Target, the archaeal DNA repair and recombination protein RadB: MVSSEAYREKMIIPFGCMKIDELFDGGLKVGELTLVYGDYGTGKTLLCFMVTLKCLEKGYKVIYVTTEKPFAIERLVQLAEKTVLEDMKKEILKNLIVITPENFLEQTEIVYKLEFFITQKVKLVIFDSITERYREVLSGKKASIWANKVLNEQMALLKYIASSKEISIIVTGNTTDVISSSSQVGKDVVASKVIKYWCDNIIRLERKDDERILTVEVKKGTSKNISIKFKITSEGISYGYD

Starting binder, a 64-residue minibinder: MYIELRKLVLELIKKAVAGDPEAKKLAEKLLAIAKEERSKSTNGKKAFYQAQIDVIEAILEELQ

Predicted starting complex, target first:
Amino acid sequence: MVSSEAYREKMIIPFGCMKIDELFDGGLKVGELTLVYGDYGTGKTLLCFMVTLKCLEKGYKVIYVTTEKPFAIERLVQLAEKTVLEDMKKEILKNLIVITPENFLEQTEIVYKLEFFITQKVKLVIFDSITERYREVLSGKKASIWANKVLNEQMALLKYIASSKEISIIVTGNTTDVISSSSQVGKDVVASKVIKYWCDNIIRLERKDDERILTVEVKKGTSKNISIKFKITSEGISYGYD
Amino acid sequence: MYIELRKLVLELIKKAVAGDPEAKKLAEKLLAIAKEERSKSTNGKKAFYQAQIDVIEAILEELQ
């Protein structure tokens, strides 16, 4: 017997930072696709690690698709040592599955076959990043004619899988200058129009002078544009100002 | 069907990258199927099939 309120609540995976969790009514819901984007060094991977550890602490599995070589396992372990309950530390990383695509075709194959990797225990999938291998194709020129369409289809499929399998999916991307014309200068996610279209949540991370800013651009499909300042510590991303 | 069709689109991409002469025939077949599934679908599902169609059409354009 289940109350009507229980039926309406989807599983939530907190970020592990109170201020960010409050912005998302407790955290990321399963069924949603989230974009986290920003320049190198703004905290994208750290945010992904925090959500990963929170999901693993709940006893679920995480599939982490990474383009970083080598995968920063030592950073994840250090974060876990500072933030995960002692009695869970030994078991937690057994449920982390790390996959490293070597090129855009491999990334495409991972996305197109993702349904086979998702067991009942998987509740979080991370693509950190979704844009690195795509950017490599663009520099090659010949394959770029259809690469944008393939990236768009990857995003469509991730959105579909998030909803149909009731998992949370996070993709990350770097901000680069927009070079559609010489008169335009700006920072945005590589292929940002394609990637942003499919996402239920969009988070921008940026560094301005000595301050770091997290902006929730979109929450649950609705434009919000709410910003907070944050700090990076050995325990993750925290709200360092009152 | 959207998920199942994806496996064949992946095979199409692999064939196109490899220069397989059968890629064009496969793309034409998949395009017809994807368009039929789009016409049968409602609302948000049309967007998923449209993204798939866009891939197939882009590959066909290159193969001409």

The site was a helical surface of the target, with aromatic Y112, W146 and Y160 among charged E109, E115, K149 and E153. The binder faced it with helices 1 and 3. All structures and binding outcomes here were computed, not measured.

## Mutant 1

The mutations were L to M at position 10 and F to W at position 48. L10 had touched target E109, Y112 and K113; F48 had touched A156, K159, Y160 and W198. The modelled interface deteriorated sharply. M10 shifted toward target L105 and T108, while W48 only grazed E153 and A156, suggesting that the larger ring fitted poorly.

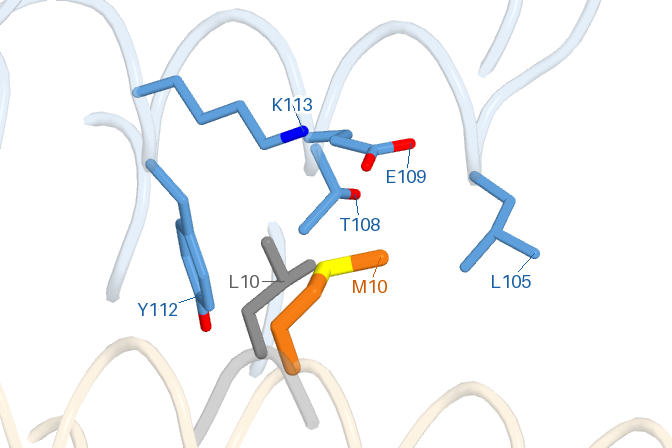
L to M at position 10 near target E109 and Y112, with the old side chain gray, the new orange and target residues blue. These views use one predicted model apiece and draw its polar contacts as dashes; the text counts only contacts that most of the models share.

## Mutant 2

The starting design next received V to L at position 9, against target Y112, and K to L at position 45, which lacked a steady contact. This was a better predicted binder and became the running best. L9 additionally reached target E153, and L45 met Y160. Added nonpolar packing probably helped, though neither mutation was tested alone.

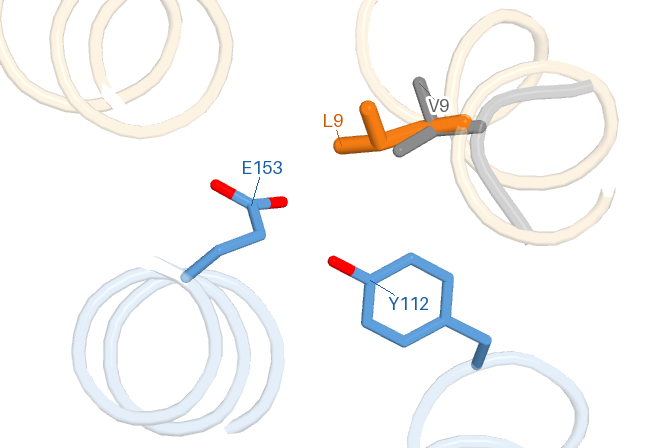
V to L at position 9, with target Y112 and E153.

## Mutant 3

I to L at position 13, amid target Y112, W146 and V150, came with G to S at position 44, which had no stable partner. The predicted effect was strongly negative. Both positions kept their contact patterns, and although binder R6 lost packing against target E115, the contacts did not explain so large a drop.

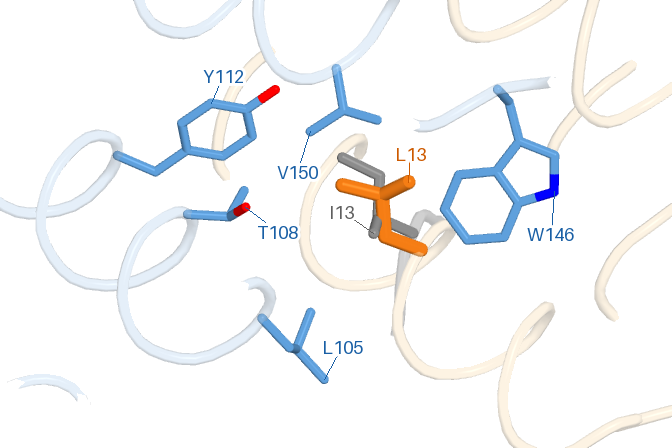
I to L at position 13, with target Y112, W146 and V150.

## Mutant 4

The mutations were Y to V at position 2 and V to I at position 17. Y2 had hydrogen-bonded to target E153 and the L157 backbone and leaned on Y160; V17 had touched W146. The pair was predicted to be very damaging. I17 added target L105, but V2 lost all steady contact, probably the costlier change: valine has neither tyrosine's reach nor its hydroxyl.

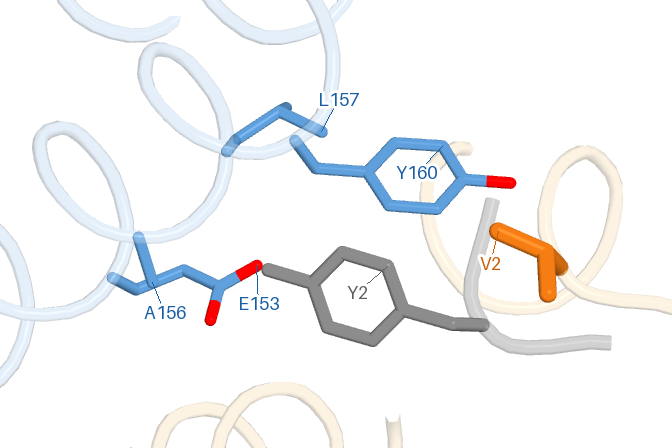
Y to V at position 2, with target E153, L157 and Y160.

## Mutant 5

This mutant combined L to D at position 10, K to Y at position 14, A to V at position 16 and A to Q at position 51. The old residues had respectively touched target Y112 and its neighbours, salt-bridged E109, touched W146 and touched E153. It was a far poorer predicted binder, without a reliable pose. Burying aspartate beside target E109 was one plausible cause.

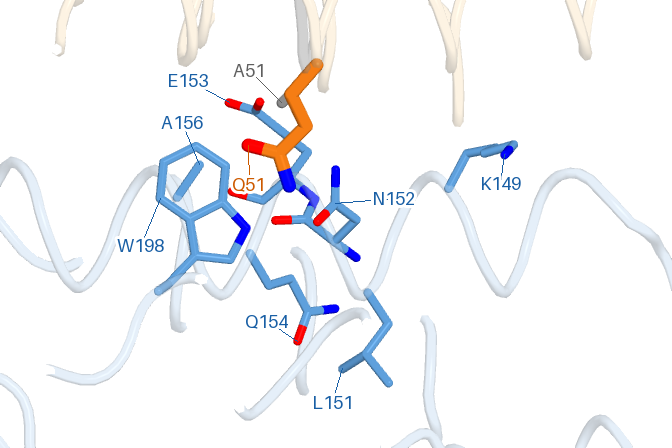
A to Q at position 51 near target E153, overlaid on the earlier pose.

## Mutant 6

I to N at position 3, against target Y160, accompanied A to K at position 51, against E153. The modelled interface deteriorated greatly. N3 moved to target F116, and K51 met A156 and W198 instead of pairing with E153. The long lysine may have disturbed a close fit, since nearby binder F48 also lost a contact.

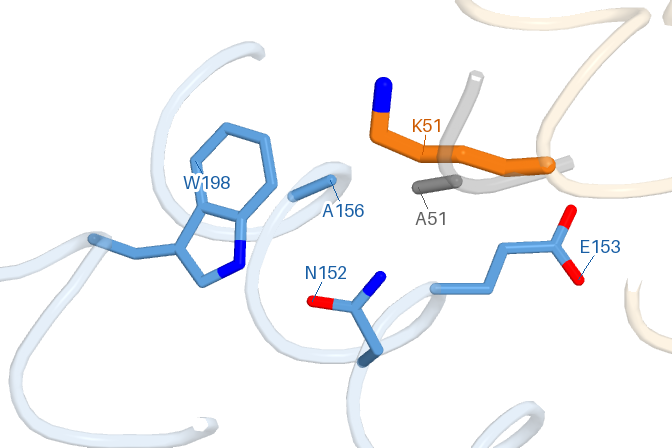
A to K at position 51, with target E153, A156 and W198.

## Mutant 7

The mutations were K to Y at position 14, F to W at position 48, A to V at position 51 and A to V at position 58. The originals had respectively met target E109, the patch around Y160, E153 and W146. Predicted binding fell steeply, and no placement was trustworthy. Three enlargements along helix 3 may have crowded the interface.

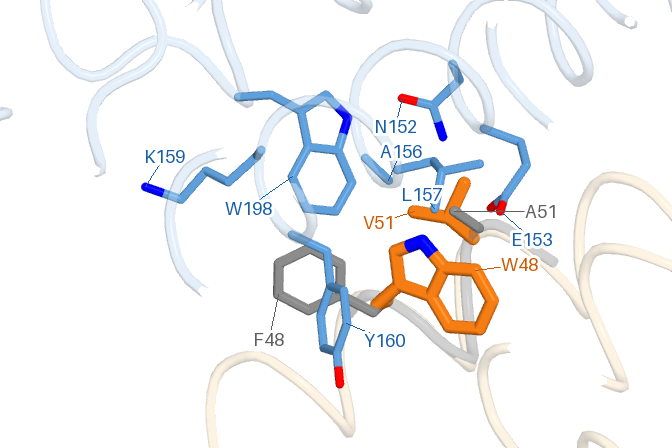
F to W at position 48 and A to V at position 51 near target E153 and Y160, overlaid on the earlier pose.

## Mutant 8

R to Q at position 6 came with A to G at position 47. R6 had salt-bridged target E115, hydrogen-bonded to the Y112 backbone and touched L157; A47 had brushed Y197 and W198. The predicted effect was negative. Q6 gained a hydrogen bond to target E153 but lost both of arginine's polar links, a likely cost. Glycine may also have loosened helix 3.

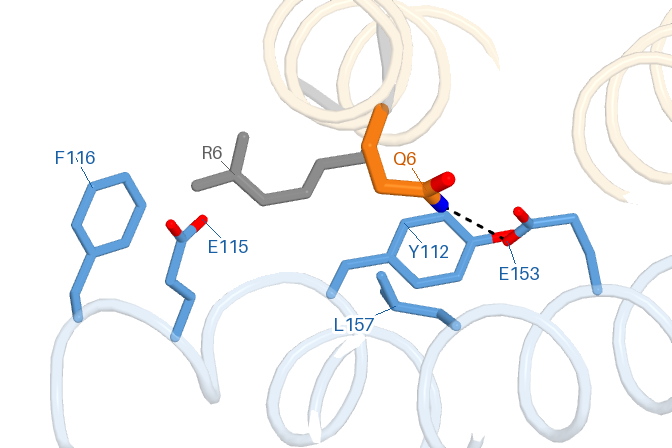
R to Q at position 6, with target Y112, E115 and E153.

## Mutant 9

This mutant carried R to Y at position 38, G to S at position 44, F to V at position 48 and E to A at position 62. R38 and G44 had lacked steady contacts, F48 had covered the target's Y160 patch, and E62 had hydrogen-bonded to W146. The modelled interface improved, and all four were carried forward.

V48 lay against target L157 and Y160, S44 grazed Y160, A62 met K142, and Y38 stayed uninvolved. Binder Y2 switched its hydrogen bond from target E153 to E115. Smaller side chains at 48 and 62 may have let the binder settle differently, but no mutation could be credited alone.

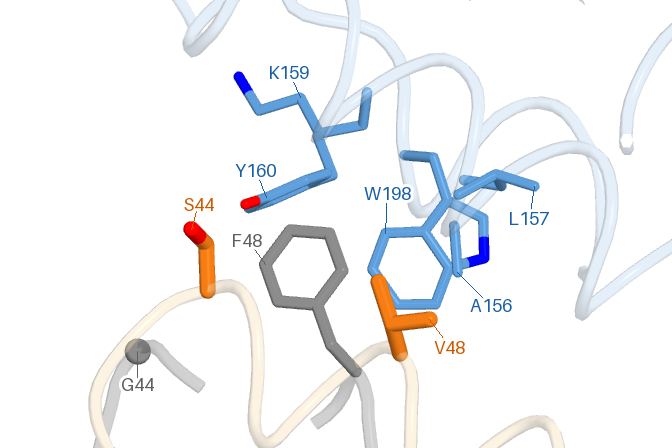
F to V at position 48 and G to S at position 44, with target L157 and Y160.

## Mutant 10

Helix 1 received Y to W at position 2, R to N at position 6, I to E at position 13 and K to N at position 14. Y2 and R6 had bonded to target E115, I13 had sat among L105, Y112, W146 and V150, and K14 had touched L105. The set was predicted to be severely damaging, leaving the pose uncertain. Losing the E115 partners while charging a nonpolar pocket was a plausible explanation.

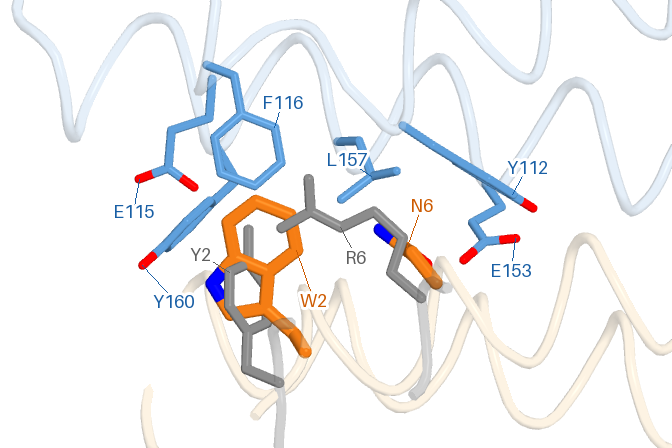
R to N at position 6 and Y to W at position 2, with target Y112 and E115.

## Mutant 11

Helix 3 received S to M at position 44, L to I at position 45, D to E at position 54 and A to E at position 58. The first two had been beside target Y160, D54 had brushed K149, and A58 had touched W146 and K149. The result was a much poorer predicted binder. M44 gained contacts and I45 kept its partner, but neither glutamate salt-bridged target K149. Pressing a charge against W146 may have been costly.

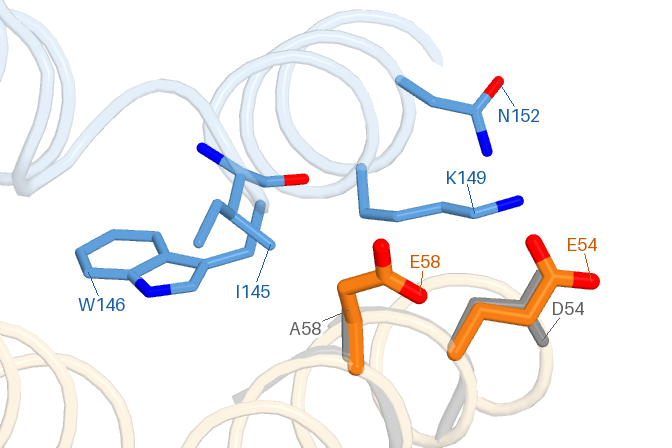
A to E at position 58 and D to E at position 54, with target W146 and K149.

## Mutant 12

D to Y at position 54, at the edge of target K149, joined A to V at position 58, against W146 and K149. Predicted binding dropped markedly. Y54 only skimmed target K149 and N152, while V58 added I145. Position 58 may have had little room beyond a methyl group, though both mutants that changed 54 also changed 58.

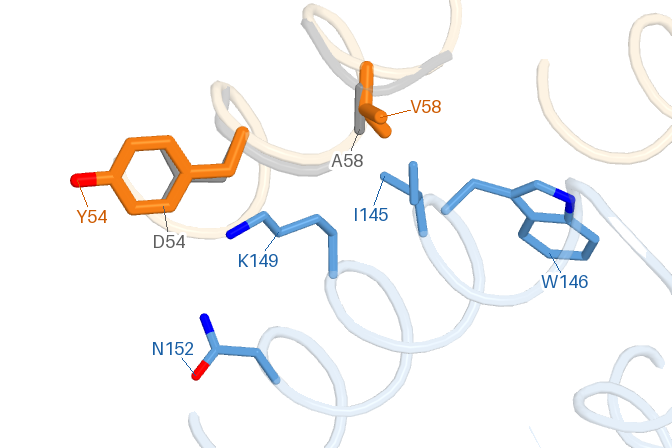
A to V at position 58 and D to Y at position 54, with target I145, W146 and K149.

## Mutant 13

The mutations were R to Y at position 6, the partner of target E115 and Y112, and A to V at position 51, against E153. The predicted effect was heavily negative, with no dependable pose. Tyrosine could not supply a salt bridge, and branched valine may have crowded the interface.

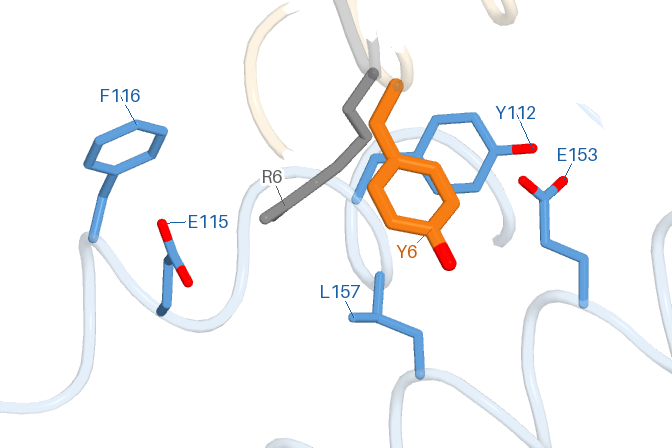
R to Y at position 6, with target Y112 and E115.

## Mutant 14

This mutant combined R to Q at position 6, K to A at position 14, S to G at position 44 and I to T at position 59. The originals had respectively contacted target E115 and Y112, L105, Y160 (lightly) and W146. The modelled interface deteriorated substantially. T59 hydrogen-bonded to target W146, but Q6 lost arginine's polar links, A14 lost contact, and binder V17 left W146. One new bond apparently could not offset those losses.

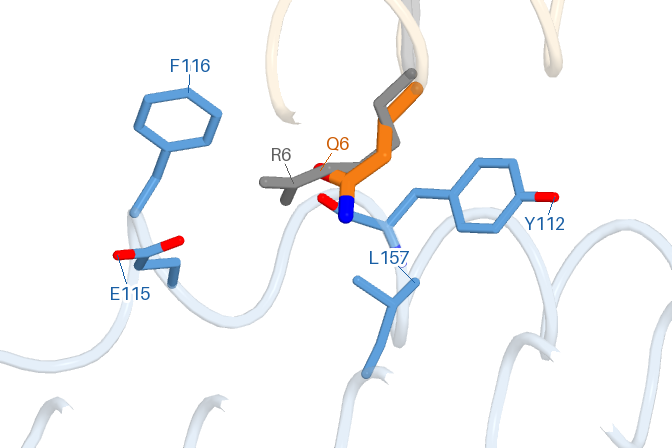
R to Q at position 6, with target Y112, E115 and L157.

## Mutant 15

I to L at position 13, in the target pocket of L105, Y112, W146 and V150, came with V to Q at position 17, against W146. The pair was predicted to be advantageous and was kept. L13 touched only target Y112 and Q17 met A143, while binder A16 and A62 gained contact with W146. Repacking around that tryptophan may have helped. Leucine at 13 had also appeared in the much poorer mutant 3, so its effect probably depended on context.

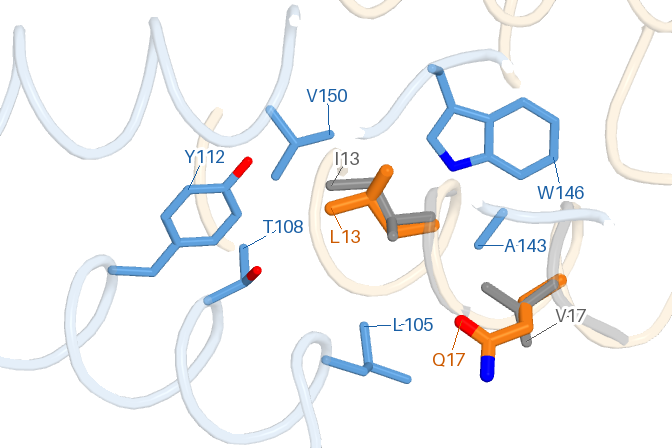
I to L at position 13 and V to Q at position 17, with target Y112, A143 and W146.

## The final design

Mutant 15, which included the mutations of mutants 2 and 9, was the overall best. It had a confidently modelled interface and was a far better predicted binder than the start.

Final sequence: MYIELRKLLLELLKKAQAGDPEAKKLAEKLLAIAKEEYSKSTNSLKAVYQAQIDVIEAILEALQ

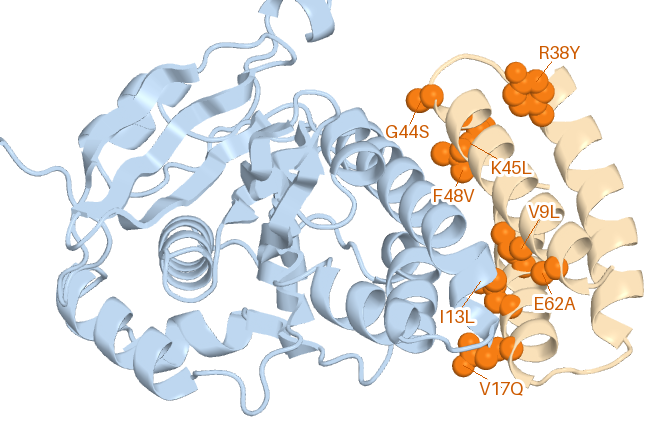
The final complex, with the target pale blue, the binder pale orange and side chains differing from the start as orange spheres.

The predictions favored tyrosine at binder position 2 and arginine at 6, both bonding to target E115. They favored leucines at 9, 10 and 13 against target Y112, and leucine at 45 with compact valine at 48 against Y160. Target W146 was best matched by alanines at 16, 58 and 62 and isoleucine at 59.

Because mutations always came in groups, the warnings were inferences: avoid replacing binder R6, enlarging A51 or A58, putting tryptophan at 48, or placing acidic side chains at 10 or 13.